A tyrosine on a strand near the N-terminus marks the binding site on this target, an HPt domain-containing protein. Beside that strand, helices offer a hydrophobic patch bordered by acidic side chains.

The target sequence is: MTVYRIQIDQELADLIPGFMENRNSDIIQLTAALQQEDYAKIMVVGHTLKGIGGGYGFPVITDLGAAIEQAAKDQDIDKAYELVAELKAYLQSVEIVYE

The starting binder, a nanobody, is: DVQLVESGGGLVQPGGSLRLSCVASGFSISTAYMGWVRQAPGKGLEWVSYILPSGIKSYADSVEGRFAISRDNAKNTLYLQMNRLKPEDTAVYYCAKEYVPGTGTSVDPSQIAGQGTQVTVSS

The two are predicted to dock like this:
């Protein structure tokens, strides 16, 4: 199983578990929205991910959020499925190392 | 066995261009998070760019608009096109497998597998 080690500032250690749990909830919401082709919901969740990823040390989450938001704006359901799958795989593959 | 072989560095005048290559073996770059990091003389490792399996690309502020990351999956090769080079771009450049930047101040040296390629920008 591929693991991507991410070094995070020790000062953020108390915030990260809750942040990651919220990302699991985001995946559940995105998965349901994809099945319903609910582009408004996909767009909102993508926008939120775009806004919050960098502040917690996950710029990949910011990048995927922006791309998910754009795919929803374009009503490109196939691209949205691909991007949400990549986000899910990323979240399952990270290992956090505090410094 | 994972190997990354960087090439394409050299001496160039300010404003010039170089294209770096990184030939990978032992894994497929198409399914990996790939990136470029650099180390200027007397400095620590600094991330430069990454590309996701989906093809999404990201750049450090200091190089955005001047550098372009790309890959050729058939050749298992990662590229960095560097344009409008400045003296502050002088560094050894490494490609990195599975590199993901975080909030920490350091790049994990274990993510660097090759010897790097020297880029020198000087009059």
């Amino acid at each position: 199983m591929t693991v991507y080690r991410i070094q995070i500032d020790q000062e953020l250690a108390d915030l990260i578990p809750g942040f990651m749990e919220n990302r699991n909830s985001d995946i559940i919401q995105l998965t349901a929205a994809l099945q319903q082709e609910d582009y408004a919901k996909i767009m909102v969740v993508g926008h939120t991910l775009k806004g919050i990823g960098g502040g917690y040390g996950f710029p990949v989450i910011t990048d995927l959020g922006a791309a998910i938001e754009q795919a929803a704006k374009d009503q490109d359901i196939d691209k949205a499925y691909e991007l949400v799958a990549e986000l899910k795989a990323y979240l399952q593959s990270v290992e956090i190392v505090y410094e | 066995d994972v190997q990354l072989v960087e090439s394409g560095g050299g001496l160039v005048q300010p404003g010039g261009s170089l294209r770096l290559s990184c030939v990978a073996s032992g894994f497929s770059i198409s399914t990996a998070y790939m990136g470029w990091v650099r180390q200027a003389p007397g400095k620590g490792l600094e991330w430069v760019s990454y590309i996701l399996p989906s093809g999404i690309k990201s750049y450090a502020d200091s190089v955005e608009g001047r550098f372009a990351i790309s890959r050729d999956n058939a050749k298992n090769t990662l590229y960095l096109q560097m344009n409008r080079l400045k003296p502050e771009d002088t560094a050894v450049y490494y490609c990195a497998k599975e590199y993901v930047p975080g909030t920490g101040t350091s790049v994990d040296p274990s993510q660097i597998a090759g010897q790097g390629t020297q880029v020198t920008v000087s009059s």

All structures and outcomes here are computed predictions, and none is measured. Numbering runs sequentially along each chain, without an antibody scheme.

At the start, binder Y33, E98 and V100 surround that tyrosine, target Y4. Binder Y50, L52, S54 and I56 meet the helices, while the CDR3 loop pairs its backbone with target Q7. Each variant is made from the best design so far, the incumbent, and compared with it.

By the model's reckoning, the S54→N/S110→N variant is a weaker binder than the incumbent. Binder S54 hydrogen-bonds to target E86 through backbone and side chain, whereas S110 only grazes target R5. A longer amide may fit the E86 contact poorly, but the variant cannot be placed reliably and neither mutation is tested alone. The starting design stays.

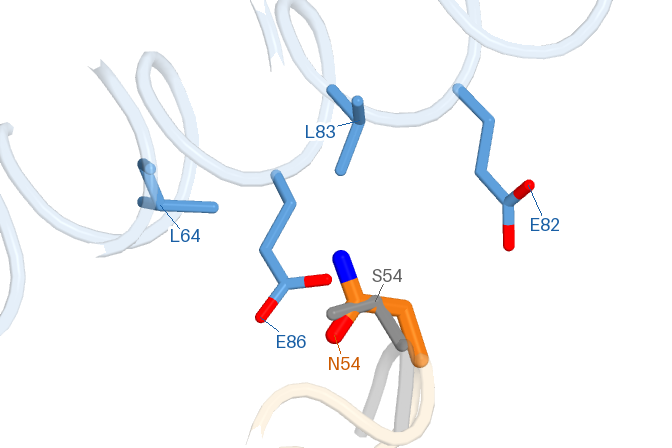
S54→N is laid onto the earlier pose near target L64 and E86, with the old side chain gray, the new one orange and target residues blue. Here and below, any dashes link polar atoms that lie close in one sampled model; only those that persist from model to model count as bonds in the text.

What Y33→A/E98→M does to predicted binding is strengthen it greatly. Binder Y33 lay against target Y4, V60 and Y90; alanine keeps only Y4 but adds a backbone hydrogen bond to it. Binder M98 retains the glutamate's contacts with target T2 and Y4 and adds V3. Elsewhere, binder P53 reaches target E86, while some CDR3 contacts go, including G104's backbone bond to target Q7. Less bulk may let the backbone approach, and methionine may suit the strand better than a charge, though the two effects are not separated. This pair becomes the incumbent.

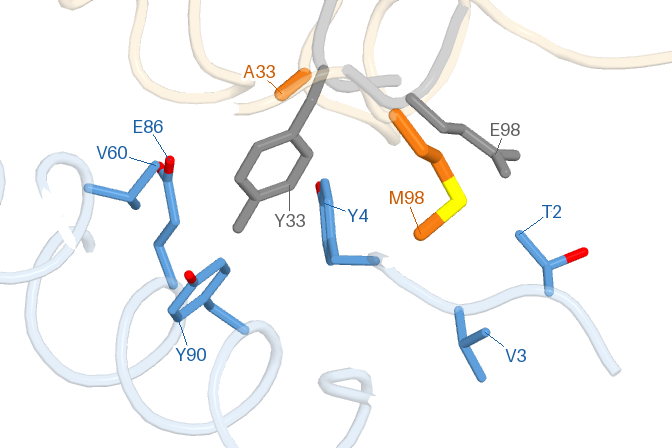
Y33→A/E98→M is shown with target T2, V3, Y4, V60 and Y90.

The computed outcome of S58→R is a large gain in binding. Serine hardly reached target D63. Arginine forms a salt bridge with it and rests against target P59, and binder Y50 gains a hydrogen bond to the backbone of target V60. A long, positive side chain appears well matched to this acidic edge, and R58 is carried forward.

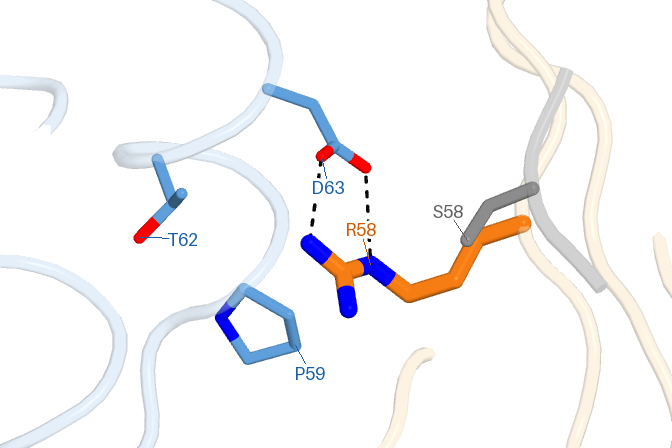
S58→R is shown beside target P59, T62 and D63.

Modelled binding under T103→I is severely impaired. Threonine paired its backbone with target Q7, touched I8 and hydrogen-bonded to the backbone of D9. Isoleucine, which has no hydroxyl, lies against target Y56 and G57 instead. That packing seems a poor exchange for polar bonds to the strand, so T103 stays.

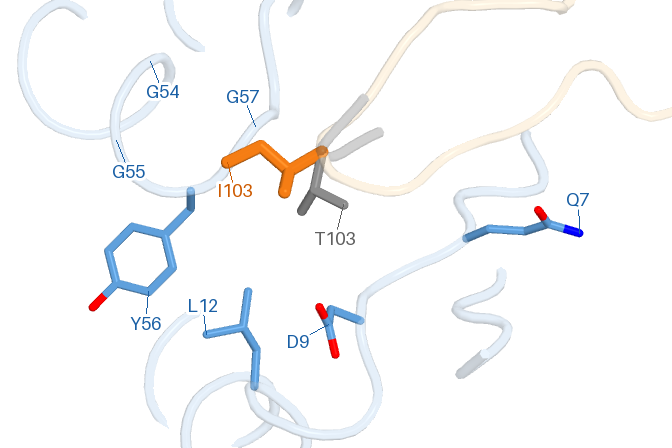
T103→I appears among target Q7, D9, Y56 and G57.

The model rates the A33→W/M98→E variant a far weaker binder than the incumbent. Tryptophan regains the original tyrosine's contacts with target V60 and Y90 but forfeits the backbone bond to Y4. Glutamate lets go of target V3, and binder P101 leaves target P59. Either mutation could be responsible, and neither is kept.

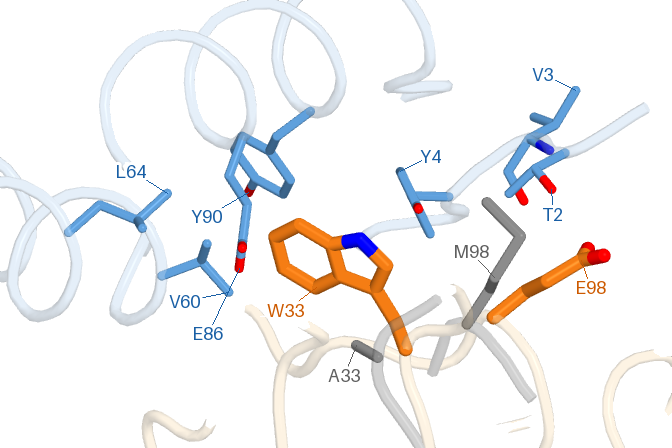
A33→W/M98→E is drawn with target T2, V3, Y4, V60 and Y90.

What A33→W alone does to predicted binding is weaken it sharply. The indole touches target Y4 and Y90, yet the backbone bond to Y4 disappears again, as do the contacts of binder M98 with target V3 and binder P101 with target P59. Tryptophan is therefore enough to do harm, probably by wedging its neighbours away from the surface. Alanine remains.

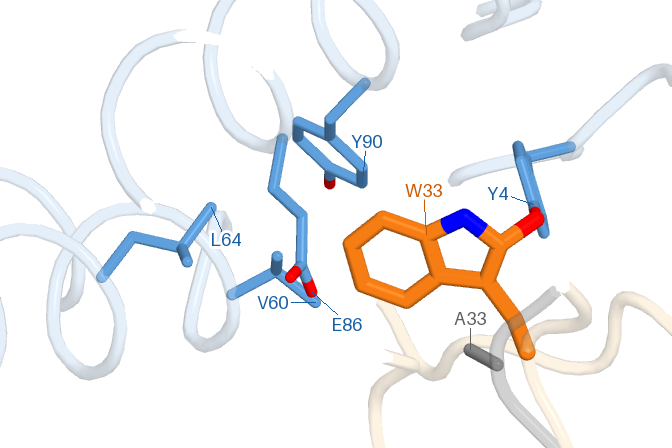
A33→W is shown near target Y4, V60 and Y90.

The expected outcome of V100→P is a large loss of binding. Valine touched target Y4, I6 and V60, while proline reaches only V60. Binder Y99 moves onto target Y4 and V60, but binder A33 loses its hold on Y4. Proline's constrained backbone may reshape the loop, and the variant is dropped.

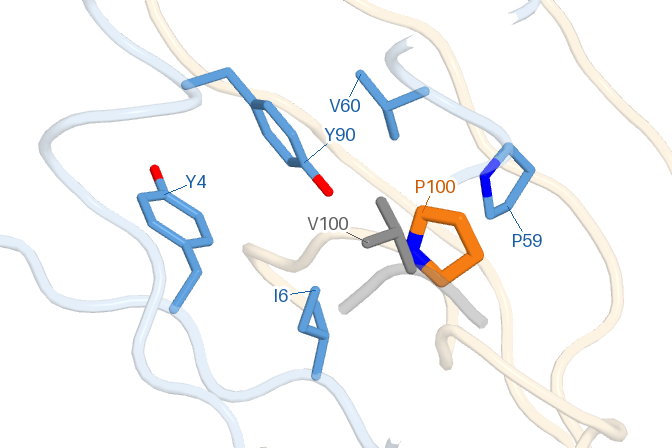
V100→P appears with target Y4, I6 and V60.

Predicted binding under R58→K is much impaired. Lysine keeps both the salt bridge to target D63 and the packing against P59, so these contacts do not explain the drop. Arginine's flat guanidinium group may offer better hydrogen-bond geometry, and it is retained.

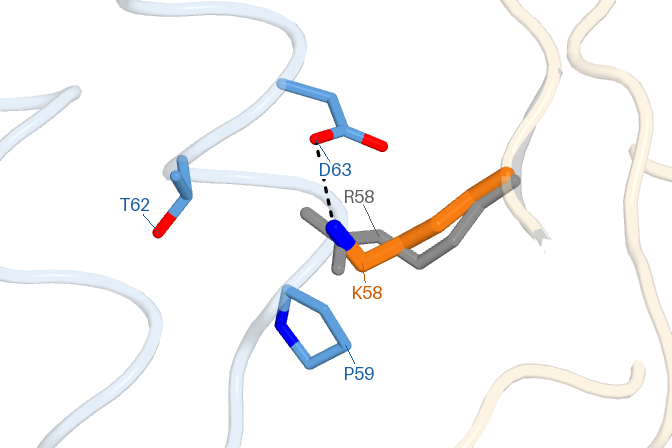
R58→K is drawn beside target P59, T62 and D63.

By the model's estimate, the M98→E/T103→P variant binds more weakly than the incumbent. Glutamate trades packing against target V3 for a hydrogen bond to its backbone. Proline, with neither a backbone NH nor a hydroxyl, loses the bonds to target Q7 and D9 and sits against I8, G57 and F58. Both changes may contribute, and the incumbent stands.

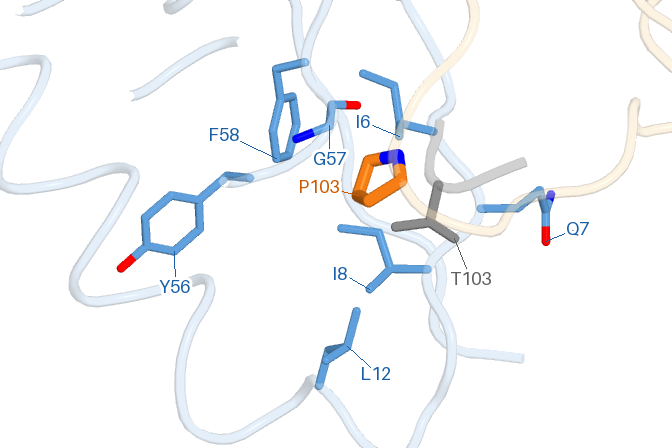
T103→P is shown among target Q7, I8, G57 and F58.

What D108→R does to computed binding is weaken it greatly. Binder D108 formed a salt bridge with target R5 in the starting design, although in the incumbent it merely brushes target Q7. Repulsion from R5 is plausible, but the variant has no dependable pose to confirm it. Aspartate stays.

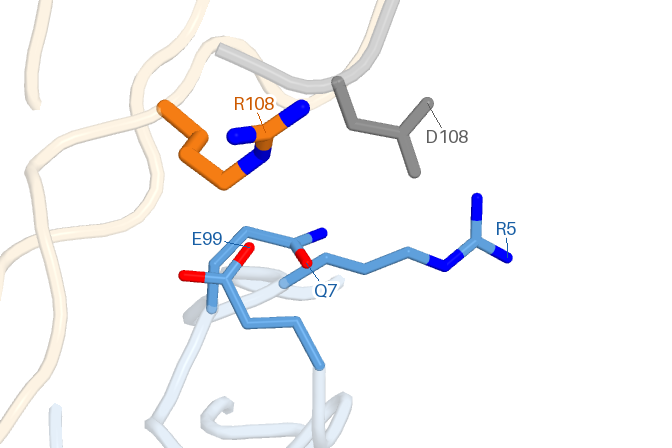
D108→R is laid onto the earlier pose near target R5, Q7 and E99.

The predicted outcome of S106→R is a gain in binding. Serine only skimmed target E99, and arginine only skims target Q7 and E99, so no firm contact accounts for the change. Longer-range attraction to the glutamate is one possibility. R106 joins the incumbent.

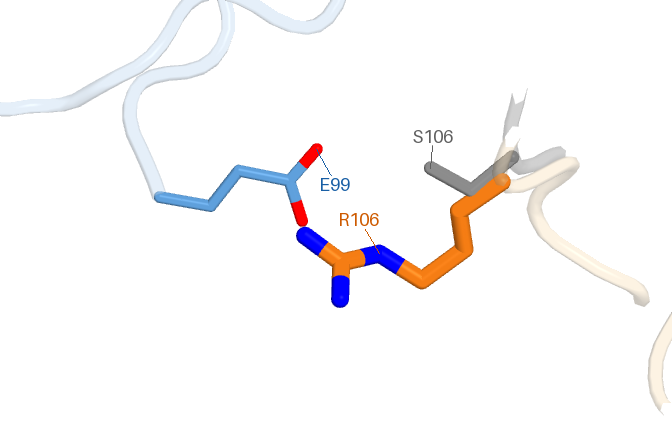
S106→R is shown with target E99.

Modelled binding under G102→R/R106→Q is heavily impaired. Where glycine made only glancing contacts, R102 presses against target I8 and G57 and hydrogen-bonds to the backbone of target Y56. Binder Q106 finds no lasting partner. The binder shifts, pulling its M98 off target T2 and V3 and its V100 off target Y4. Making room for arginine may cause that shift, though the lost charge at 106 could also matter. Both mutations are discarded.

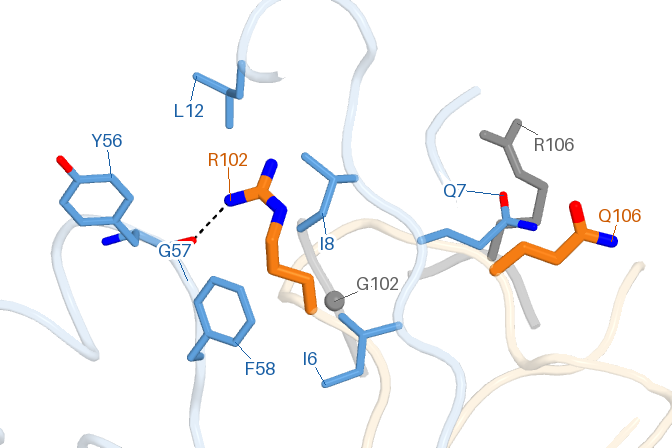
G102→R/R106→Q appears with target I8, Y56 and G57.

As the model sees it, the M98→F/V100→W variant is a much weaker binder than the incumbent. Methionine's packing along target T2, V3 and Y4 dwindles to faint contact with V3 and Y4, and tryptophan keeps target Y4 but loses V60. New hydrogen bonds to target T2, R5 and Q7 do not compensate. The two rings together seem too bulky here, and the incumbent holds.

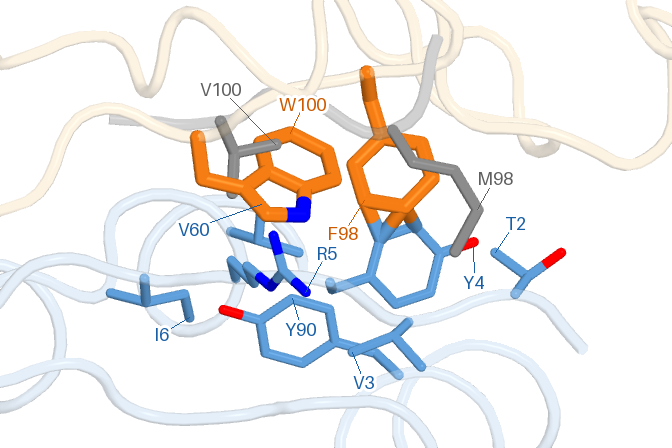
M98→F/V100→W is drawn with target T2, V3, Y4 and V60.

What M98→E/T103→R is expected to do to binding is weaken it substantially. Glutamate adds a hydrogen bond to target T2 but loses V3. Arginine preserves the backbone pairing with target Q7, yet abandons I8 and D9 for target L12, G57 and the backbone of G55. Keeping the Q7 pairing is apparently not enough, and neither mutation is adopted.

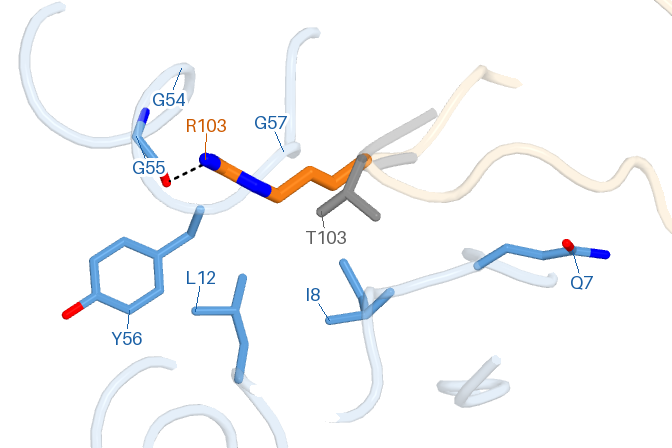
T103→R is shown among target Q7, L12, G55 and G57.

The computed outcome of the reversion R58→S is a large loss of binding. The salt bridge to target D63 and the contact with P59 both vanish, with no other contacts changing. This supports a direct contribution from the arginine, which stays.

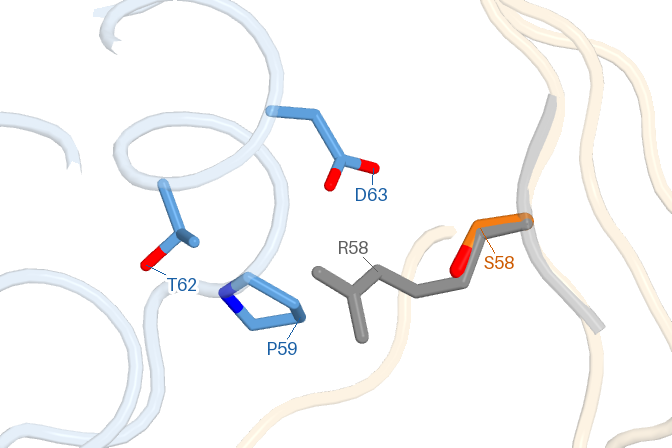
R58→S appears beside target P59, T62 and D63.

Predicted binding under A33→Y/P53→Y is greatly impaired. In the incumbent, these compact residues sit against target Y4 and E86 respectively. The variant yields no trustworthy pose, so crowding is only an inference, though it agrees with the result for tryptophan at binder position 33. The pair is set aside.

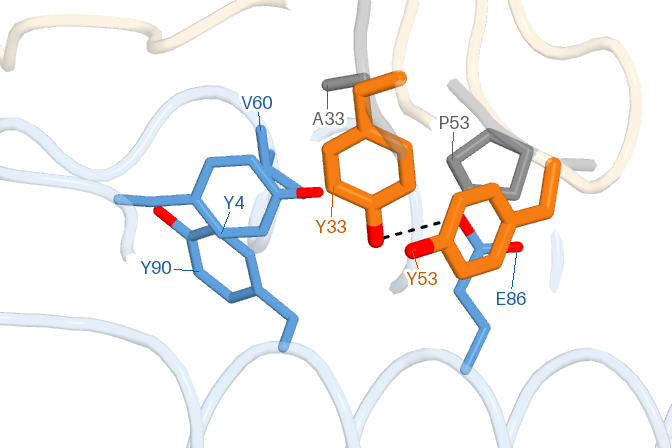
A33→Y/P53→Y is drawn with target Y4, V60, E86 and Y90.

By the model's reckoning, the Y50→I variant binds far more weakly than the incumbent. Tyrosine lies against target V60 and hydrogen-bonds to both its backbone and target D63. The variant's placement is uncertain, but isoleucine lacks the reach and the hydroxyl for those bonds, which may explain the loss. Y50 is kept.

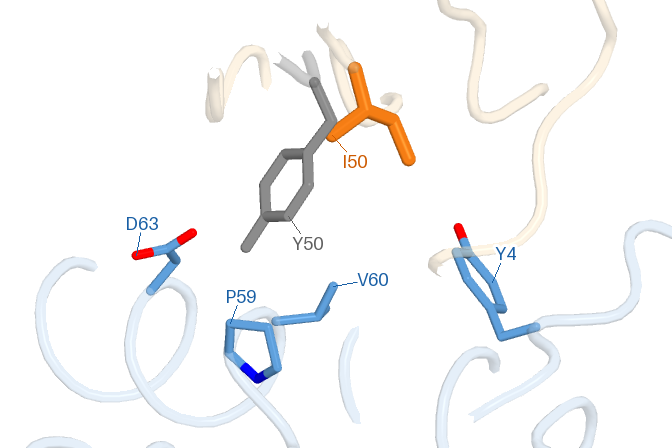
Y50→I is shown near target P59, V60 and D63.

The best design overall carries Y33→A/S58→R/E98→M/S106→R and has a confidently modelled interface. It is predicted to bind far better than the start.

Its sequence is: DVQLVESGGGLVQPGGSLRLSCVASGFSISTAAMGWVRQAPGKGLEWVSYILPSGIKRYADSVEGRFAISRDNAKNTLYLQMNRLKPEDTAVYYCAKMYVPGTGTRVDPSQIAGQGTQVTVSS

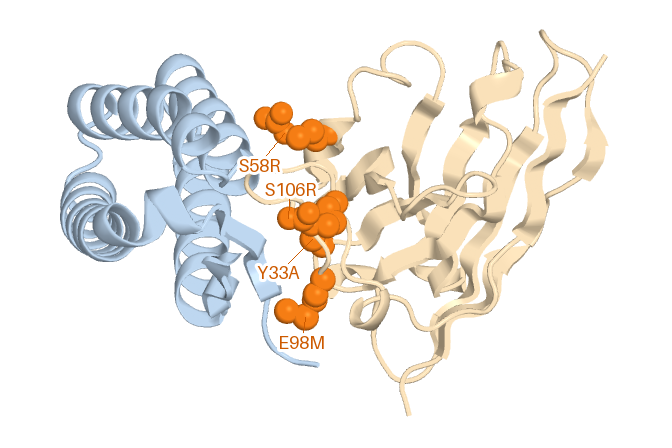
The whole final complex shows the target in pale blue and the binder in pale orange, with side chains that differ from the start as orange spheres.

Around target Y4, the predictions favor a close, nonpolar fit: a small alanine at binder position 33, accompanied by flexible methionine at 98 and compact valine at 100. On the helices, they favor binder Y50 and R58 converging on target D63, and lysine is no substitute for that arginine. Binder L52 covers target V60 and L64, while binder P53 and S54 meet target E86. Along target Q7 to D9, they favor threonine at binder position 103, able to hydrogen-bond through both backbone and hydroxyl. Arginine at 106 helps near target E99, though without a firm contact.

The predictions disfavor large rings at binder position 33, proline at 100, isoleucine at 50 or 103, arginine at 108, and aromatics at 98 and 100 together. Above all, they discourage extra bulk that gains new contacts at the cost of backbone hydrogen bonds to the target's strand.